# Side-chain replacements in a nanobody against a metal-sensitive transcriptional repressor

The starting design is a 126-residue nanobody (VHH), modeled against a mostly helical surface of a metal-sensitive transcriptional repressor.

Target: MDHTMNENAETLENTNEACEHCTSKTKERSEKEYKDMINRLSRIEGQIRGIKGMVEKDVYCTDILVQVAAVNAALNSFNRVLLANHIKTCVTQDILNGKEETVDELVNTLKKLMK

Starting binder: QVQLVESGGGLVQPGGSLRLSCAASGFDFRISFMNWVRQPPGKGLEWVSGIQFGDDGRTYADSVEGRFTIIRDNDKKMVYLQMTSLKTEDTAVYYCAKDVYLDGDSEPFLEGLDSEGQGTQVTVSS

Structure prediction before any mutation:
């Protein structure tokens, strides 16, 4: 039963460690996130394929660079959405459970994304 | 000035077909990456399909793959969306959009897309 994965708070995917196996409400948000992430990546894949075609047809360099910049923007948007959802669920839960090292992990991840 | 004008929407029964059109002007259409985006009632924008340089690189959201076909005509500066096997969940306002370059201070609206027109309503109901 798709979105009828148990309305009870007791139905977990075999664990209560991290937000990875949360309740059905979180599961629905994860399904929405999954579909959104896949669609974002599908568009980016098409953009890359289009850039390849521009190179093959000797399109003017400046026009190619514009499309590369658009791909970078789409990837950064994807990264921000992924990170925001991580913060809202896993990081929040870990902080509430006293797992303070998660903040340091988050900071390190942000450093890599901002390079 | 960039203009994108959508048309071809309407009321159709489930299983039906429609062809949406987008007339473009005010930019170099031949090298632009074009997209269809939709907004279902009470929901945010969803990317539906994209077509890249030339006719190569057609892409589709998972929910429409196999049912929708995006087509571009560089001579007429038109983009089309051929929709078949329509479902009630396809009900939405459909917008034509092109990829944009941002100067680094702007957040892309939906993965770097601008919607310039008023859209065209597609309603799928019995």
């Amino acid at each position: 039963m798709d979105h009828t994965m148990n309305e009870n708070a007791e139905t977990l995917e075999n664990t209560n460690e991290a937000c990875e196996h949360c309740t059905s409400k979180t599961k629905e948000r994860s399904e929405k996130e999954y579909k959104d992430m896949i669609n974002r990546l599908s568009r980016i894949e098409g953009q890359i394929r289009g850039i390849k075609g521009m190179v093959e047809k000797d399109v003017y360099c400046t026009d190619i660079l514009v499309q590369v910049a658009a791909v970078n923007a789409a990837l950064n948007s994807f990264n921000r959405v992924l990170l925001a959802n991580h913060i809202k669920t896993c990081v929040t839960q870990d902080i509430l459970n006293g797992k303070e090292e998660t903040v340091d992990e988050l900071v390190n991840t942000l450093k890599k994304l901002m390079k | 000035q960039v203009q994108l004008v959508e048309s071809g929407g309407g009321l159709v029964q489930p299983g039906g077909s429609l062809r949406l059109s987008c007339a473009a002007s005010g930019f170099d259409f031949r090298i632009s990456f074009m997209n269809w985006v939709r907004q279902p009632p009470g929901k945010g924008l969803e990317w539906v399909s994209g077509i890249q340089f030339g006719d190569d690189g057609r892409t589709y959201a998972d929910s429409v793959e196999g049912r929708f076909t995006i087509i571009r005509d560089n001579d007429k500066k038109m983009v089309y969306l051929q929709m078949t096997s329509l479902k009630t969940e396809d009900t939405a306002v459909y917008y034509c959009a092109k990829d944009v370059y941002l100067d680094g201070d702007s957040e892309p609206f939906l993965e770097g897309l601008d919607s310039e027109g008023q859209g065209t309503q597609v309603t799928v109901s019995s």

Residues are numbered sequentially along each chain, not by an antibody scheme. Binder F33, W47, Q52 and F53 lie along the target stretch from N39 to V59, and binder I31 rests on target D63. Binder D99 and E107 form salt bridges with target R43 and R80, respectively.

All structures and effects on binding are computed, and none has been tested experimentally. Each step modifies the best design so far and is compared with it.

## 1. T59Y

Binder T59 grazes target S42, G46 and R49. Is T59Y worth making?

Prediction: Probably not; binding is expected to fall sharply. The variant has no reliable pose, perhaps because a tyrosine ring cannot fit so close to the helix.

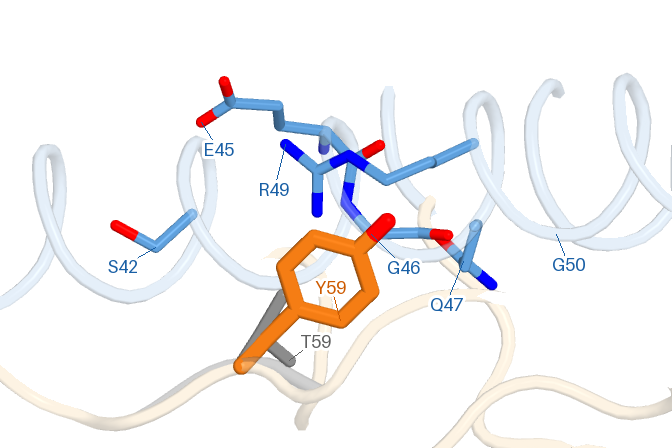
T59Y, laid onto the earlier pose near target S42, G46 and R49, with the old side chain gray, the new one orange and target residues blue. The close-ups each come from a single predicted structure, whose polar contacts are dashed; a bond that most other predictions lack is treated as absent in the text.

## 2. F53A

Binder F53 covers target G53, M54, K57 and V59. Does F53A enhance binding?

Prediction: No, modeled binding is diminished. The binder's placement becomes uncertain. Alanine's methyl group is probably too small to cover this largely nonpolar patch.

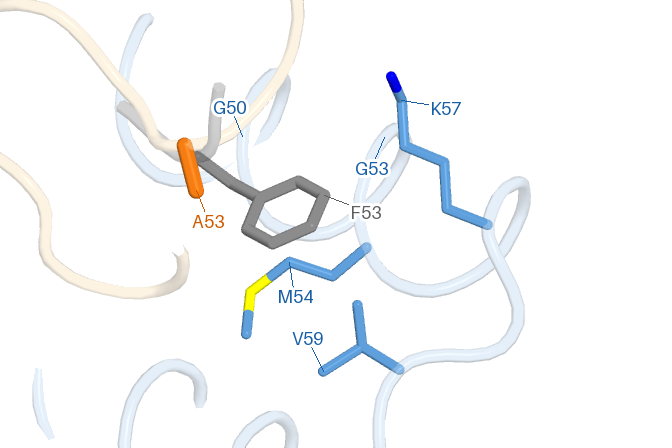
F53A beside target G53, M54, K57 and V59.

## 3. F33D

Binder F33 sits against target Q47, G50, I51, M54 and Q67. Does the nanobody bind better with F33D?

Prediction: No, it is expected to bind far worse. No convincing pose emerges. Aspartate likely sacrifices the ring's packing and puts a charge where shedding water is costly.

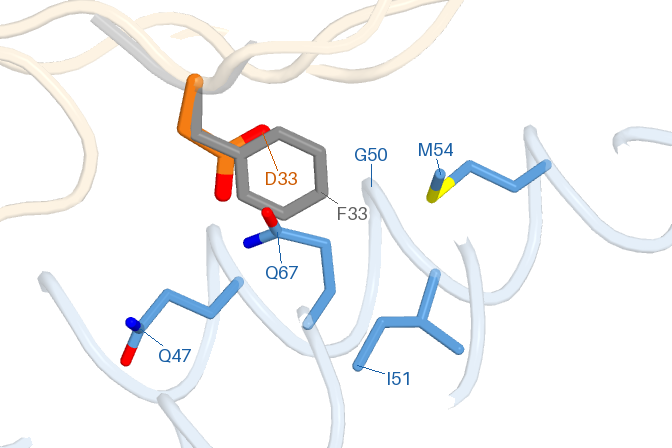
F33D, laid onto the earlier pose near target Q47, I51, M54 and Q67.

## 4. T59W

Binder T59 still lies at the edge of target S42, G46 and R49. Would T59W give a better binder?

Prediction: No, a worse one is expected. As with tyrosine, the pose is unresolved, suggesting too little room for an aromatic ring.

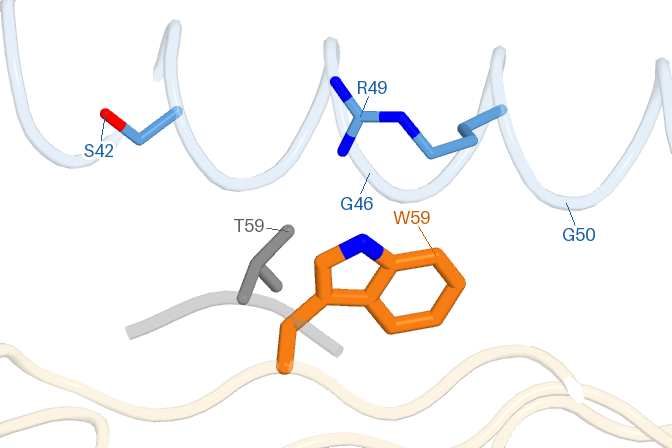
T59W beside target S42, G46, R49 and G50.

## 5. D55E and G104V

Neither binder D55 nor G104 touches the target consistently. Are D55E and G104V worth making together?

Prediction: Probably, yes. A gain in binding is computed, and both replacements are carried forward.

Binder V104 meets target R80 and V81, while binder E55 has no lasting contact. The pose shifts: binder F33 trades target G50, M54 and Q67 for R43, and binder T59 reaches target R43 and hydrogen-bonds to the S42 backbone. Valine's added nonpolar surface may help, but neither replacement is tested alone.

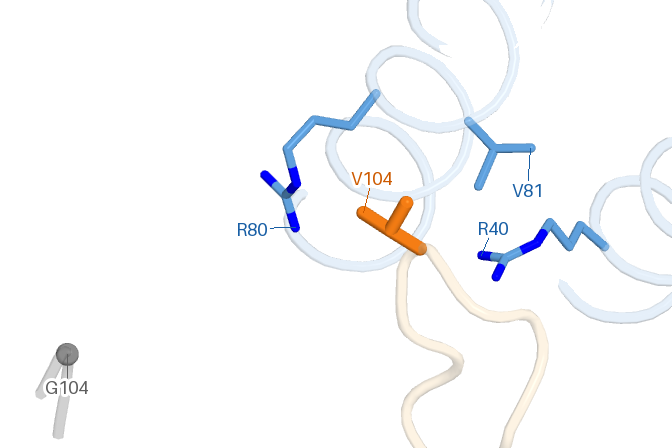
G104V near target R40, R80 and V81, with the old binder laid onto the new pose.

## 6. D99S and S106R

Binder D99 now only brushes target R43 and Q67, and binder S106 has no regular partner. Is binding enhanced by D99S with S106R?

Prediction: No, it is computed to weaken. Binder S99 grazes target Q47 and Q67, while binder R106 finds no steady contact. In a shifted pose, binder F33 leaves target R43 for G50, I51 and M54, and binder T59 loses target S42 and R43. The more positive net charge may suit this arginine-rich surface poorly.

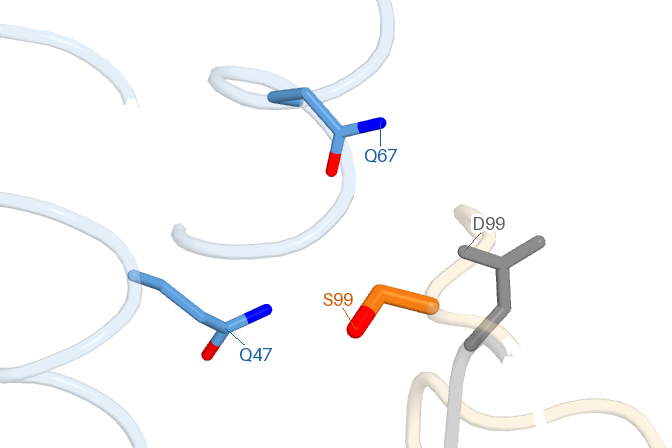
D99S beside target Q47 and Q67.

## 7. F33H and Q52N

Binder F33 contacts target R43 and Q47, and binder Q52 contacts target Q47, G50 and Q67. Does the nanobody bind better with F33H and Q52N?

Prediction: No, modeled binding is far worse. The variant cannot be placed reliably. A more polar ring and a shorter amide may both loosen packing around target Q47.

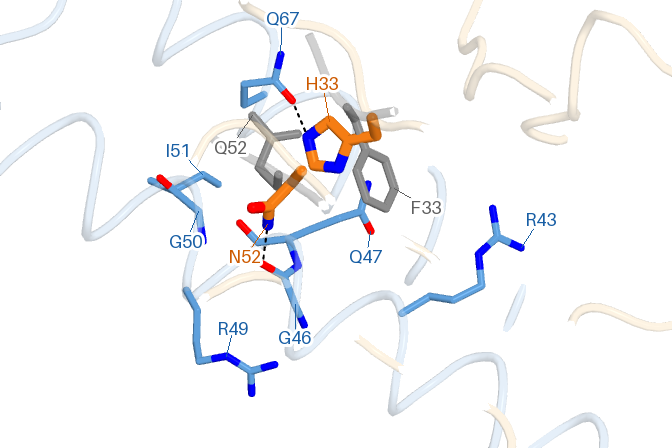
F33H and Q52N near target R43, Q47, G50 and Q67.

## 8. R30G

Binder R30 makes only glancing contact with target V59. Would ordering R30G yield a better binder?

Prediction: No, a much worse one is expected. No dependable pose is found. So faint a contact does not explain the loss, though glycine could make the binder's loop too flexible.

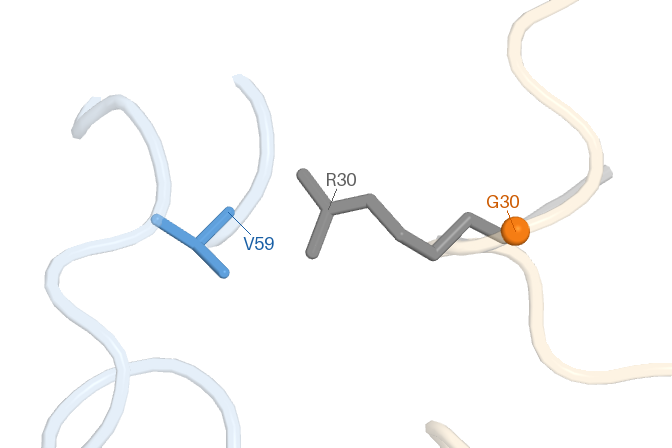
R30G beside target V59.

## 9. T59K and L102Q

Binder T59 hydrogen-bonds to the backbone of target S42 and lies against R43 and G46. Binder L102 rests on target R40 and R43, with a backbone hydrogen bond to S77. Is combining T59K and L102Q worthwhile?

Prediction: Probably not; a steep fall in binding is computed. The pose becomes uncertain. Lysine may be repelled by target R43, and glutamine may pack less well than leucine, but their effects cannot be separated.

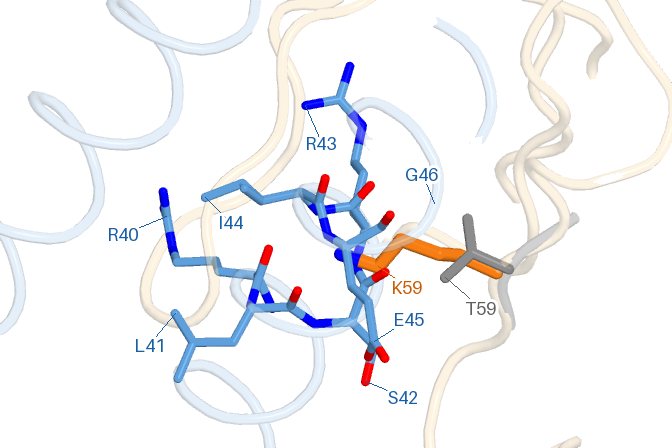
T59K, laid onto the earlier pose near target S42, R43 and G46.

## 10. R30T

Binder R30 just reaches target V59. Does R30T enhance binding?

Prediction: No, modeled binding is greatly diminished. Binder T30 has no steady contact. Binder F33 trades target R43 for G50 and Q67, binder Q52 trades target Q47 for G46, and binder R58 loses its backbone hydrogen bond with target R49. These changes suggest that position 30 acts indirectly.

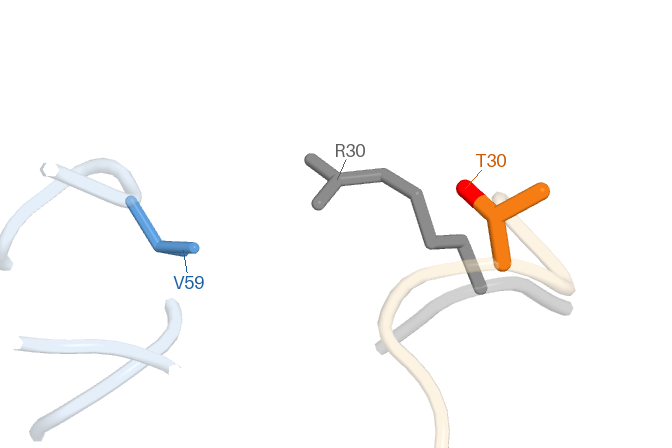
R30T beside target V59.

## 11. V100S

Binder V100 leans on target R43 and shares a backbone hydrogen bond with it. Does the nanobody bind better with V100S?

Prediction: Yes, better binding is expected, and S100 joins the best design so far.

The serine has no lasting target contact, but the pose moves. Binder Q52 gains target M54, binder L102 gains target V66, and binder D99 hydrogen-bonds to target Q47. Binder T59 and D62 lose links to target R43 and N39, respectively. The smaller, polar residue may let neighboring loops settle more favorably.

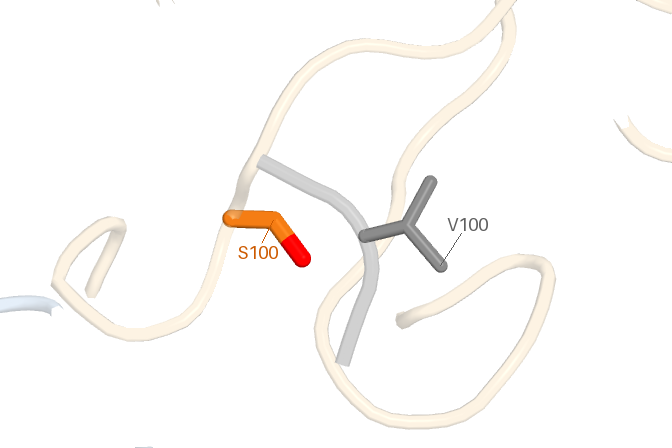
V100S, with the old binder laid onto the new pose and no target residue close enough to draw.

## 12. F33H and Y101T

Binder F33 meets target R43 and Q47, while binder Y101 covers target A73, A74 and S77. Would F33H with Y101T give a better binder?

Prediction: No, a far worse one is expected. No trustworthy pose results. Threonine probably cannot span the alanine patch, although F33H, also present in step 7, could account for the loss.

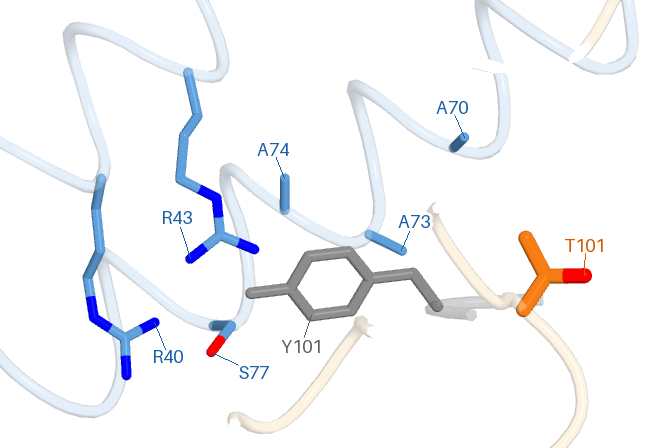
Y101T, laid onto the earlier pose near target A73, A74 and S77.

## 13. Q52L and F53W

Binder Q52 touches target Q47, G50 and M54 and hydrogen-bonds to Q67. Binder F53 covers target G50, G53, M54, K57 and V59. Are Q52L and F53W worth making?

Prediction: Probably, yes. Binding is computed to improve, and both are kept.

Each new side chain retains the same neighbors, though leucine replaces the hydrogen bond with packing. The target's glycines leave a flat stretch of helix beside its M54, which plausibly suits a nonpolar leucine and a broader ring. The gain belongs to the pair.

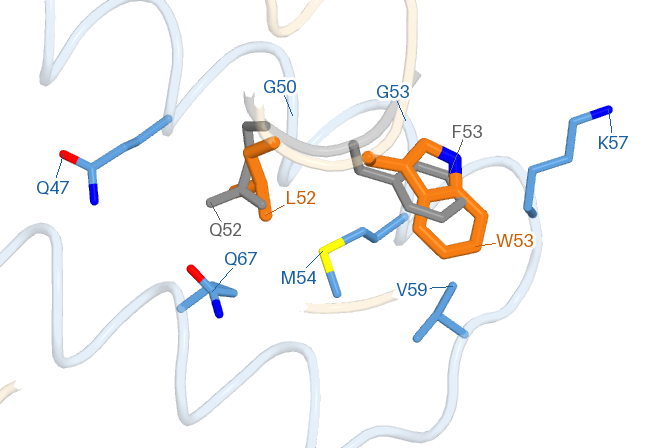
Q52L and F53W against target Q47, G50, G53, M54 and Q67.

## 14. G57Q and S106L

Binder G57 skims target G46, R49 and G50, while binder S106 has no consistent contact. Is binding enhanced by G57Q with S106L?

Prediction: No, it is expected to drop sharply. The binder has no clear placement. Glutamine may obstruct the close approach that glycine allows, though S106L could also contribute.

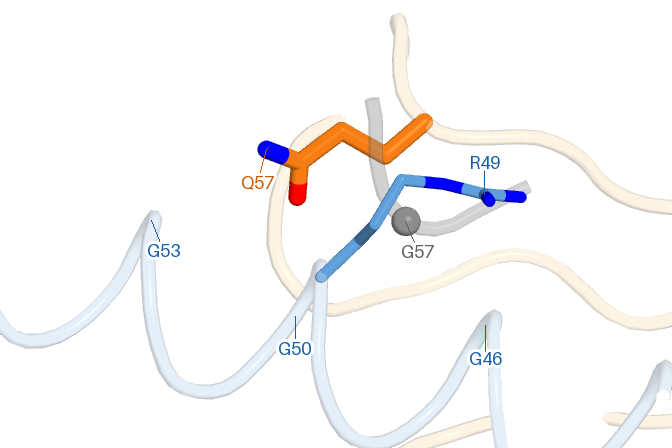
G57Q beside target G46, R49, G50 and G53.

## 15. S32Q and F33D

Binder S32 lacks a steady partner, and binder F33 rests on target R43 and Q47. Does the nanobody bind better with S32Q and F33D?

Prediction: No, computed binding is much worse. No reliable pose appears, despite the chance to pair aspartate with target R43. Losing the ring is a likely cause, since F33D alone fares similarly in step 3.

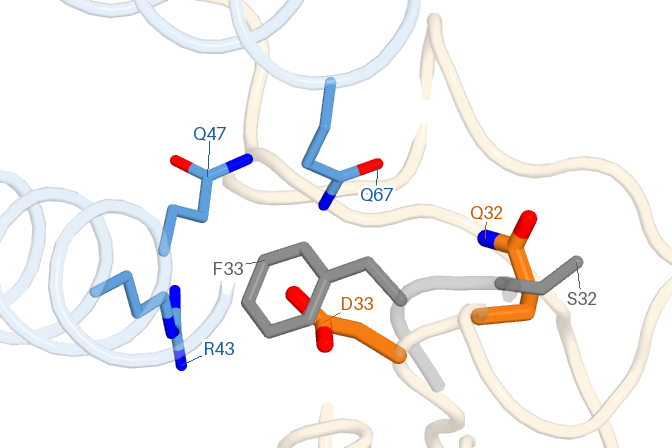
S32Q and F33D near target R43, Q47 and Q67.

## 16. I31T and L52S

Binder I31 contacts target M54 and D63, with a backbone hydrogen bond to Q67. Binder L52 lies against target Q47, G50, M54 and Q67. Would I31T with L52S make a better binder?

Prediction: No, a weaker one is expected. Binder T31 keeps target D63 and Q67 but loses M54, and binder S52 only brushes target G46 and G50. Binder F33 trades target R43 for G46, binder W53 loses target G50, and binder D56 nears the like-charged target E56. Reduced nonpolar cover over target M54 is a plausible cause.

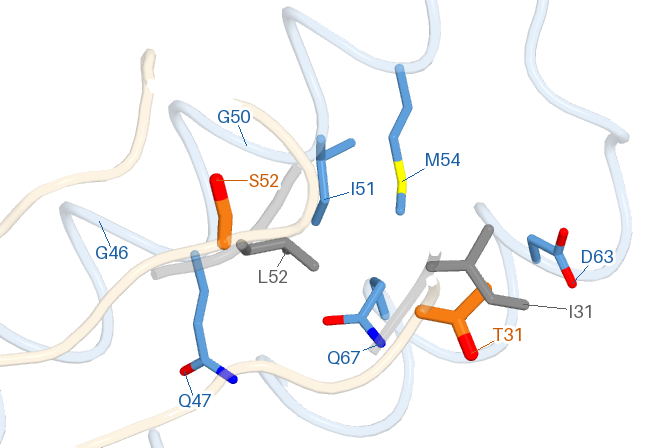
I31T and L52S near target G50, M54, D63 and Q67.

## 17. N35P and D105G

Binder N35 lightly touches target R43, and binder D105 has no stable contact. Are N35P and D105G worthwhile?

Prediction: Probably not; modeled binding falls. Neither new residue engages the target steadily, so contacts explain little. Proline might distort its strand, or glycine might loosen its loop.

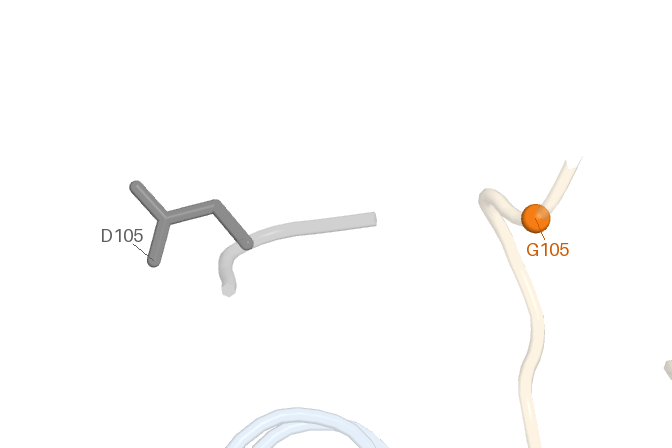
D105G, with the old binder laid onto the new pose and no target residue close enough to draw.

## 18. R30S and E107D

Binder R30 grazes target V59 and D63, and binder E107 now has no regular partner. Do R30S and E107D enhance binding?

Prediction: No, computed binding is essentially unaltered, and neither is kept.

Binder S30 has no steady contact. Binder D107 forms a salt bridge with target R40 and a hydrogen bond with S77, while binder F109 gains target N39 and R40. These additions may offset a cost of losing the binder's arginine.

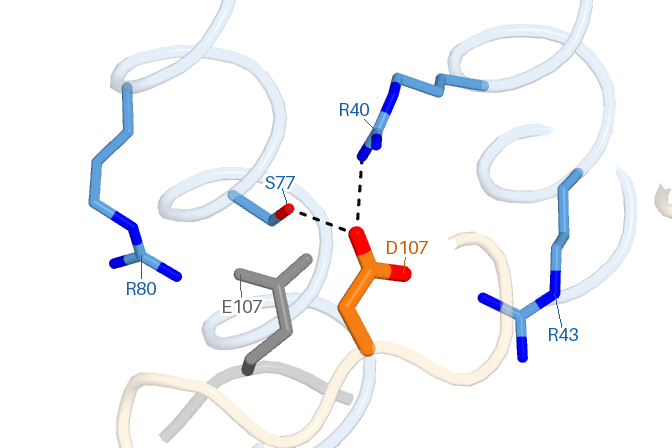
E107D near target R40, R43, S77 and R80.

## Which design ranks highest?

The best design carries Q52L, F53W, D55E, V100S and G104V. It is predicted to bind far better than the start, with moderate confidence in the modeled interface.

Final binder: QVQLVESGGGLVQPGGSLRLSCAASGFDFRISFMNWVRQPPGKGLEWVSGILWGEDGRTYADSVEGRFTIIRDNDKKMVYLQMTSLKTEDTAVYYCAKDSYLDVDSEPFLEGLDSEGQGTQVTVSS

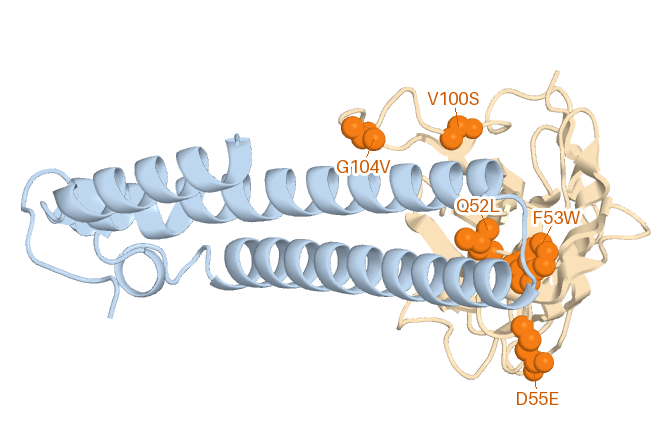
The final complex, with the target pale blue, the binder pale orange and side chains that differ from the start as orange spheres.

## What does this target want from a binder?

The predictions favor nonpolar cover over the target's G50, G53 and M54 patch, supplied by binder L52 and W53 with I31 alongside. They also favor binder F33 against target R43 and Q47; every variant with aspartate or histidine there fares far worse. Binder W47 covers target N39, S42 and R43, and backbone hydrogen bonds link binder D56 and R58 to target R49, and binder D62 to target N39.

Where the binder runs close to the helix, compact residues are preferred: T59, which hydrogen-bonds to the target's S42 backbone, and probably binder G57. Outside the main final contacts, the predictions favor binder S100, the pairing of E55 with V104, and keeping R30.

For predicted binding, the binder changes to avoid are aromatic rings at 59, an acid at 33 and a small side chain at 53. Evidence from paired replacements also argues against small polar residues at 31 and 52, added positive charge near the target's arginines, and proline at binder position 35.